# Editing a minibinder against a TlpA family reductase

The target is a TlpA family protein disulfide reductase from Nevskiaceae.

Target sequence: MRWRSAAAALMWVSGAALALGTGELPPDLVAQDHNGTTQRPQDYRGRVLYIDFWASWCAPCLQELPALQRLYAERAPRGFAVLAINVDTRRSDAQRLLDRLQLSFPIVFDPDGVWPERFALPGMPTGYLIGRNGRVRHVQVGFREGDLATLELAIDQALEESP

Starting binder: EEKLSAAELSALNRIIFRILRKLEKQMHRLFPDRDEDNPEYRWLRQKLSFLYQLLGKNGDPEEILEAFRELVIRIKARKRRQ

All structures and binding outcomes here are computed predictions, with no measurements behind them.

## Trial 1

Should we worry that R34→P + Y52→N + G56→A might wreck binding?

No, predicted binding improves greatly, and this variant replaces the start as the template, the best design so far. P34, in a loop, keeps contact with target R90 without arginine's like charge. On helix 2, N52 still meets target W57 and adds a hydrogen bond to the M124 backbone, while A56 rests against target G123. Any of these could contribute.

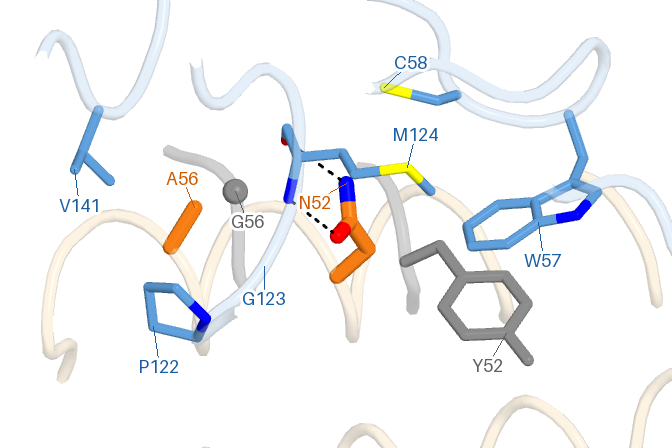
Y52→N + G56→A near target W57, G123 and M124, with old side chains gray, new ones orange and target residues blue. Here and below, any dashes link polar atoms that lie close in one sampled model; the discussion ignores those that don't recur across predictions.

## Trial 2

Would I15→T + N52→Y help or hurt the modelled interaction?

Hurt, badly, so the template stays. On helix 1, T15 keeps contact with target L10 and adds a hydrogen bond to target S14. Y52 retains target W57 but loses M124, backbone bond included. That loss may matter, though the two edits cannot be separated.

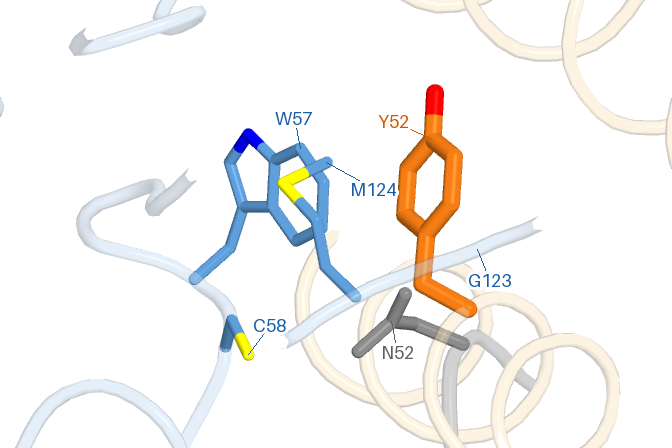
N52→Y beside target W57, G123 and M124.

## Trial 3

Is the binder predicted to bind better with F17→H + P34→K?

No, far worse, and the variant has no reliable placement on the target. In the template, F17 on helix 1 covers the largely nonpolar target stretch L121 to M124, which may suit histidine poorly. Lysine could also restore repulsion with target R90. Neither edit is kept.

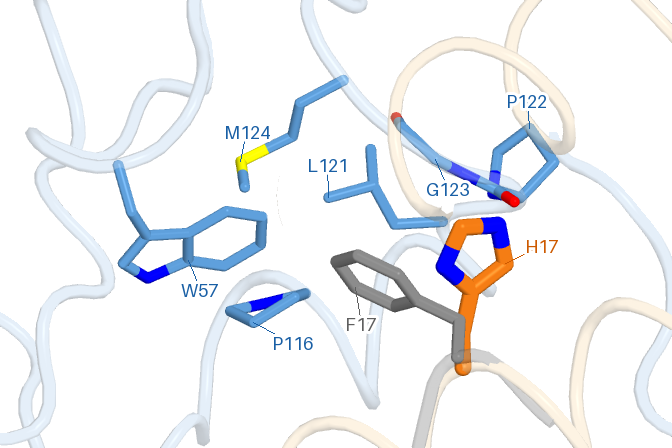
F17→H, laid onto the earlier pose, near target L121 to M124.

## Trial 4

Does E24→F + S49→F bring stronger predicted binding than the template's?

No, it weakens sharply, with no convincing complex, and both edits are dropped. E24 on helix 1 hydrogen-bonds to target W57 and the T89 backbone, and S49 on helix 2 to the target backbone at W57 and A59. Phenylalanine side chains can make none of these bonds.

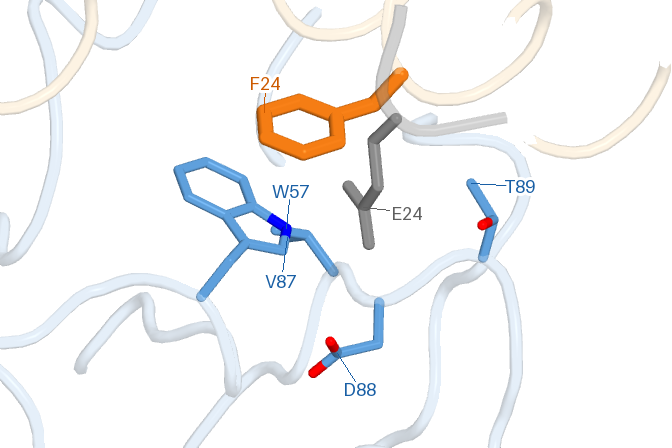
E24→F beside target W57, D88 and T89.

## Trial 5

Is there reason to fear K3→W + F17→Y + L55→E?

Yes, predicted binding is much worse and the binder's position becomes uncertain, so the template stands. K3 has no lasting target contact. The other edits bring a hydroxyl toward target L121 to M124 and a charge toward P122, which L55 only grazes. Polar groups may be costly on this surface.

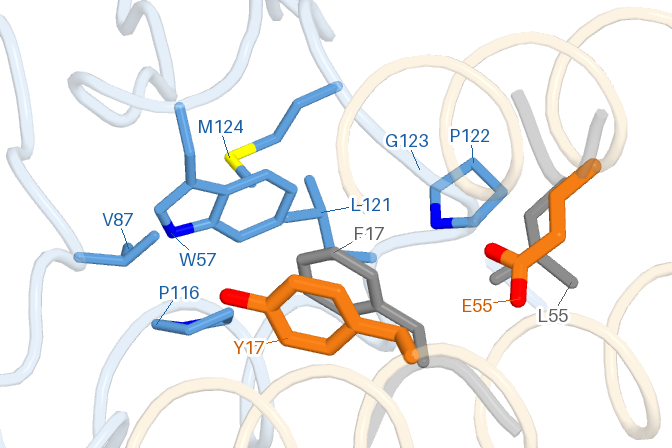
F17→Y + L55→E near target L121, P122 and M124.

## Trial 6

Is L4→Q + A11→D + S49→Y expected to help or hurt?

Hurt, by a wide margin, and the edits are discarded. Q4 and D11 lose nonpolar contacts with target W3 and M11. Y49 trades serine's hydrogen bonds for contact with target C58 and P60. The binder shifts, perhaps to accommodate the ring.

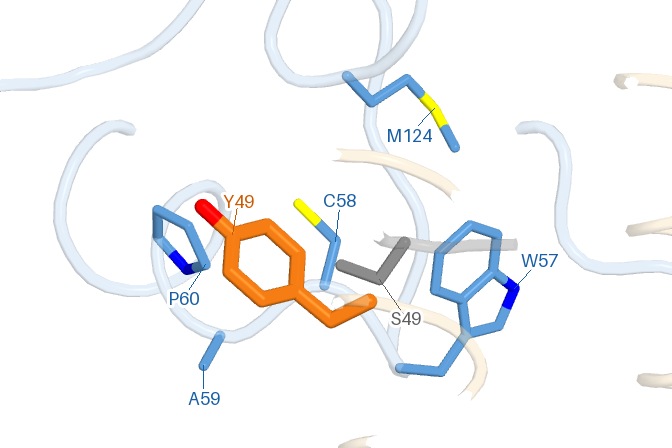
S49→Y among target W57, C58, A59 and P60.

## Trial 7

Does the modelled binder hold on better with F31→W + S49→M?

No, about the same, so the template is unchanged. Loop residue 31 loses its backbone hydrogen bond to target R90. M49 gives up serine's bonds but lies against target W57. Those bonds therefore seem dispensable, and flexible methionine may fit where a ring struggles.

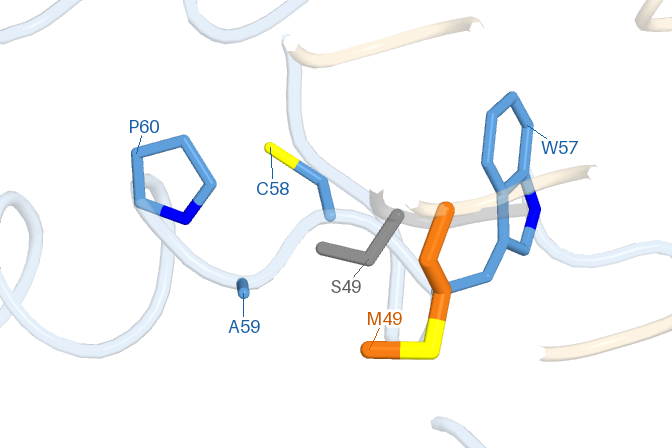
S49→M beside target W57 and A59.

## Trial 8

Does H28→N + L55→M strengthen predicted binding?

Yes, and this becomes the template. On helix 1, N28 keeps histidine's hydrogen bond to target T89, loses the one to D93, and bonds to target R90 through both side chain and backbone. M55 reaches target P122 and G123, where leucine hardly made contact. Both changes plausibly improve the fit.

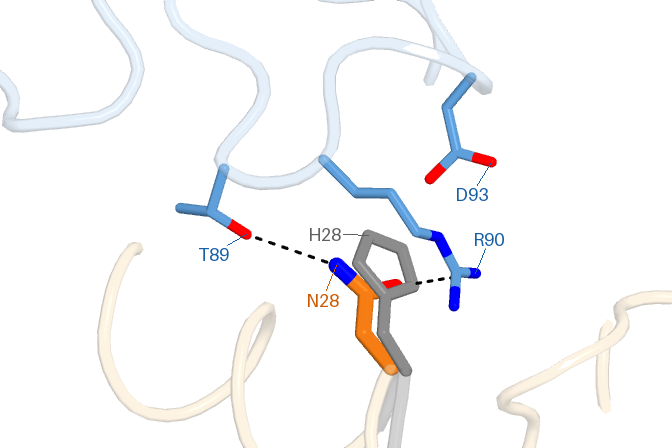
H28→N near target T89, R90 and D93, with the old binder laid onto the new pose.

## Trial 9

Could S10→T + R45→M damage binding?

Yes, binding is predicted to worsen, and neither edit stays. Binder position 10 remains at the fringe of the interface. On helix 2, M45 still meets target W57 but cannot make arginine's hydrogen bonds to target S56, a plausible cost.

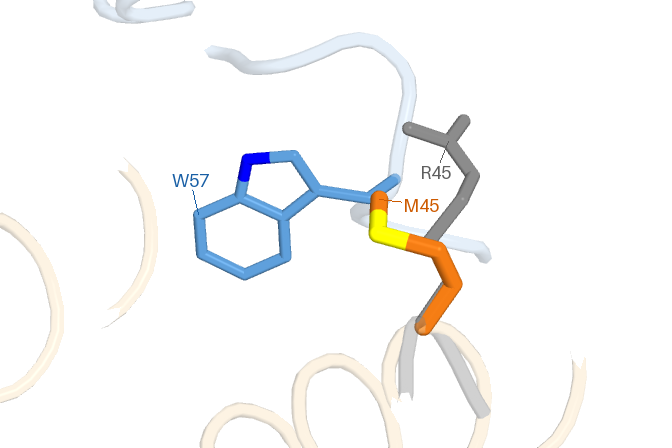
R45→M beside target W57, with the old binder laid onto the new pose.

## Trial 10

Would P32→D + S49→W + A56→F help or hurt in the model?

Hurt, heavily, so the template holds. D32, like proline, only brushes target R90. W49 touches target W57, C58 and P60, and F56 spreads over target P122 to P125 and V141. However, their hydrogen bonds to the A59 and P122 backbones vanish, suggesting that the rings obstruct a close approach.

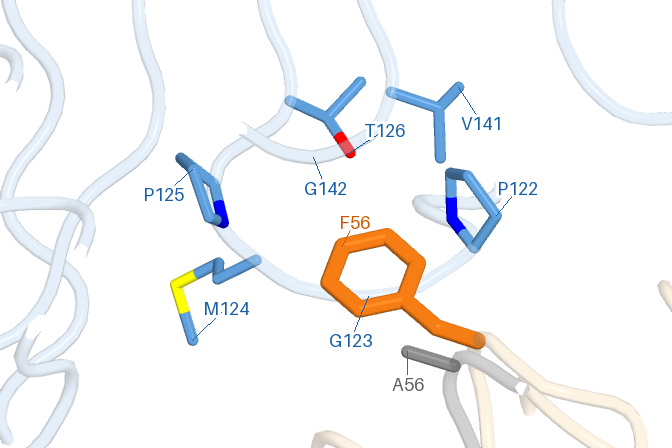
A56→F near target P122 to P125 and V141, with the old binder laid onto the new pose.

## Trial 11

Is binding expected to be better with S10→T + N52→Y?

No, about the same, and the template stays. T10 touches target L18. Y52 meets target W57 and M124, and its backbone replaces asparagine's side chain in bonding to the M124 backbone. That link, absent in trial 2, may explain why tyrosine is tolerated here.

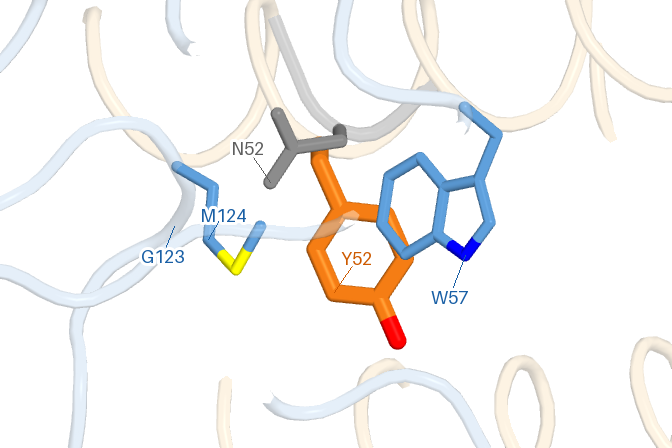
N52→Y near target W57, G123 and M124, with the old binder laid onto the new pose.

## Trial 12

Does L9→I + N52→E + N58→A give stronger computed binding than the template?

No, much weaker, and the edits are rejected. Binder positions 9 and 58 make no steady contact before or after. E52 keeps target W57 but loses G123 and M124, and the binder moves. A carboxylate probably suits this uncharged patch poorly.

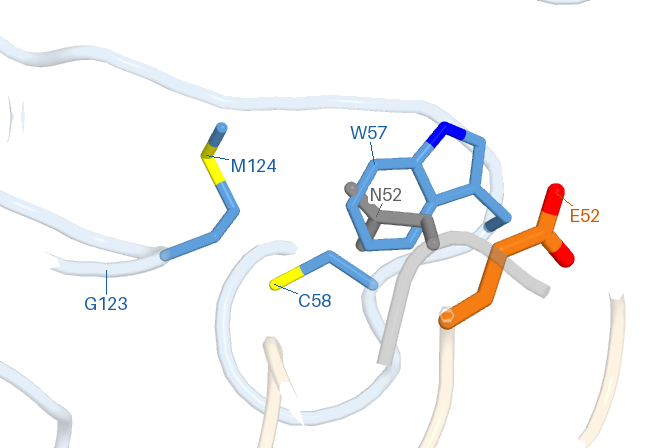
N52→E beside target W57, G123 and M124.

## Trial 13

Should S10→D + E24→D worry us?

Yes, predicted binding declines, so the template remains. D10 gains a hydrogen bond to the target's A19 backbone. The shorter D24 still bonds to target T89 but loses W57, and it sits near the like charge of target D93 as well as D88. Lost reach and added repulsion could explain the decline.

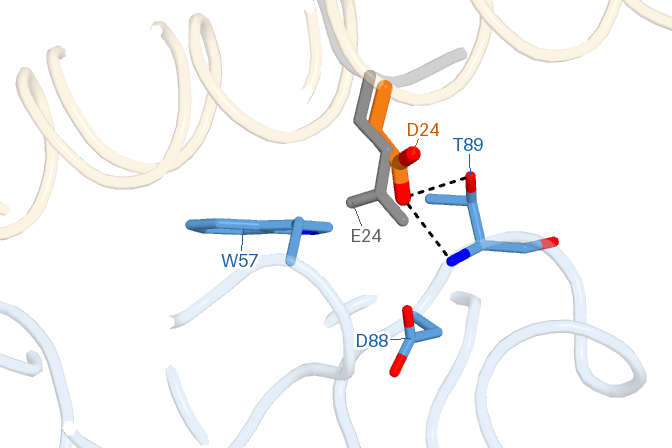
E24→D near target W57, D88 and T89, with the old binder laid onto the new pose.

## Trial 14

Is E1→P + L9→T predicted to help or hurt?

Neither, really, and the edits are not kept. Neither binder position has a lasting contact with the target before or after, which probably explains the indifference.

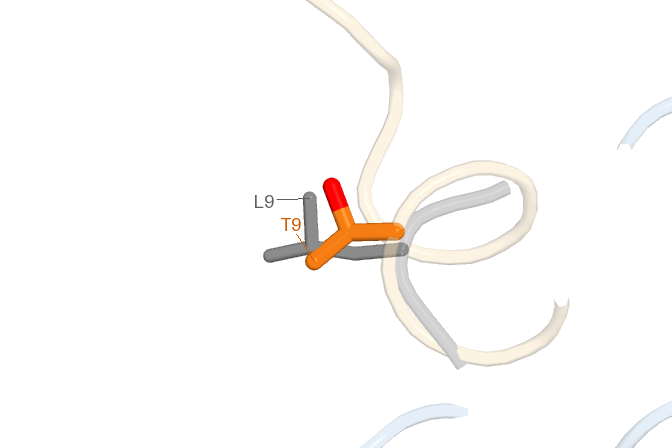
L9→T, with the old binder laid onto the new pose and no target residue close enough to draw.

## Trial 15

Does the binder do better in the model with K3→L + R14→E?

No, worse, and the template is retained. L3 merely grazes target R4. On helix 1, R14 makes a salt bridge and a hydrogen bond to target E117, whereas E14 keeps only the contact with target A120. The charge reversal is the likelier cause.

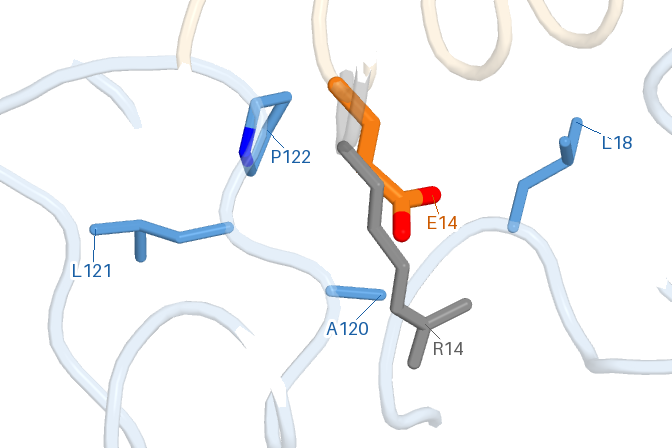
R14→E near target L18 and A120, with the old binder laid onto the new pose.

## Trial 16

Does F17→M + N52→Y bring about stronger predicted binding?

Yes, and it becomes the template. Y52 lies against target W57, G123 and M124 and bonds backbone to backbone with M124, as binder Q53 now does too. M17 only skims target L121 to G123, giving up phenylalanine's broad contact. Since N52→Y brings no gain in trials 2 and 11, methionine may let helix 2 settle closer, though this is an inference.

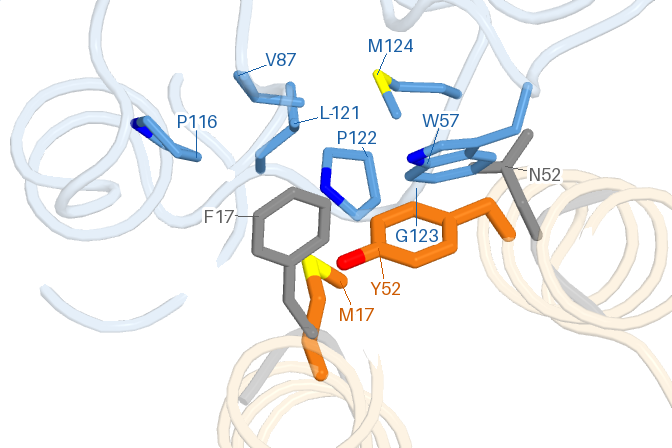
F17→M + N52→Y near target W57 and L121 to M124.

## Trial 17

Might R45→M + L48→I spoil binding?

Yes, predicted binding falls steeply, and the template stays. Both helix 2 positions touch target W57 before and after, so their own contacts do not explain the drop. Binder E24 does lose its hold on W57, hinting at a disturbed fit around that ring.

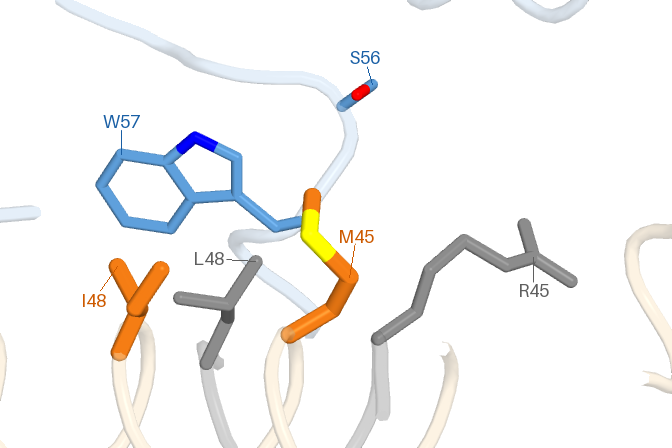
R45→M + L48→I beside target S56 and W57.

## Trial 18

Would R21→V + E24→Q + L48→M help or hurt predicted binding?

Hurt, severely, and none is kept. On helix 1, V21 cannot make arginine's hydrogen bonds to the target backbone at V87 and P111. Q24 escapes the like charge of target D88 and still bonds to W57, but loses its bonds to T89. M48 leaves target W57. These losses probably outweigh the relief from repulsion.

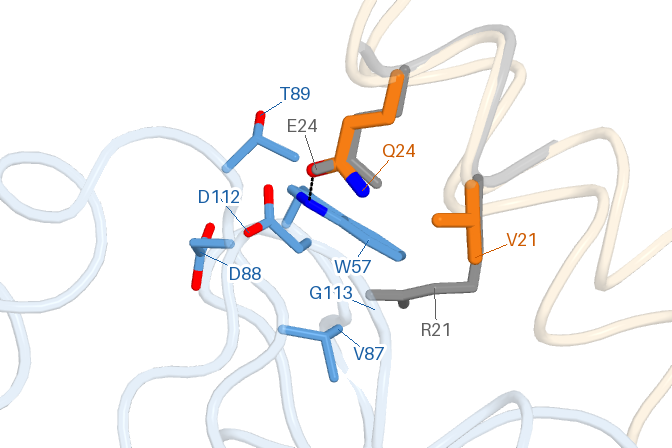
R21→V + E24→Q near target W57, V87 and T89, with the old binder laid onto the new pose.

## What the predictions favor

The best design comes from trial 16, with a confidently modelled interface and far better predicted binding than the start. It carries F17→M, H28→N, R34→P, L55→M and G56→A, with position 52 back at tyrosine.

Final binder: EEKLSAAELSALNRIIMRILRKLEKQMNRLFPDPDEDNPEYRWLRQKLSFLYQLMAKNGDPEEILEAFRELVIRIKARKRRQ

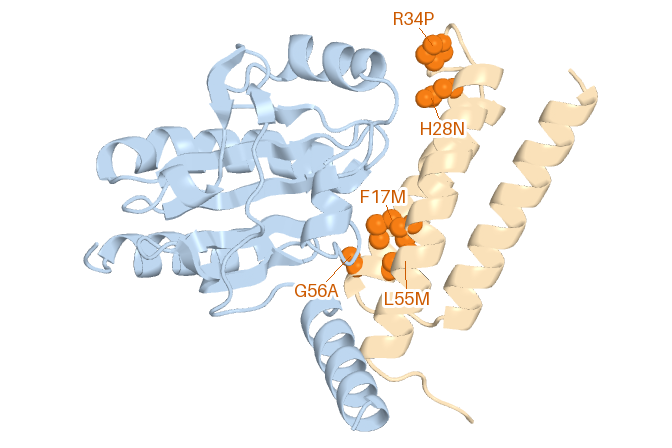
The final complex, with the target pale blue, the binder pale orange and side chains that differ from the start as orange spheres.

Because every trial combines edits, these preferences are inferred. The predictions favor surrounding target W57 with binder E24, R45, L48, S49 and Y52. Along target P122 to M124, they favor close backbone pairing, with tyrosine or asparagine at binder position 52, a small alanine at 56, and flexible, nonpolar methionine at 17 and 55.

On the target's polar side, they favor binder R21 reaching the V87 and P111 backbones, a full-length glutamate at 24 linking W57 and T89, and N28 bonding to T89 and R90, with uncharged P34 alongside. Positive charge suits target E117, supplied by binder R14 earlier and R18 in the final model.

They disfavor aromatic rings at binder positions 24, 49 and 56, polar rings at 17, negative charge at 14, 52 or 55, positive charge at 34, and methionine at 45. Extra contact appears to offer little when it displaces the hydrogen bonds that position the helices.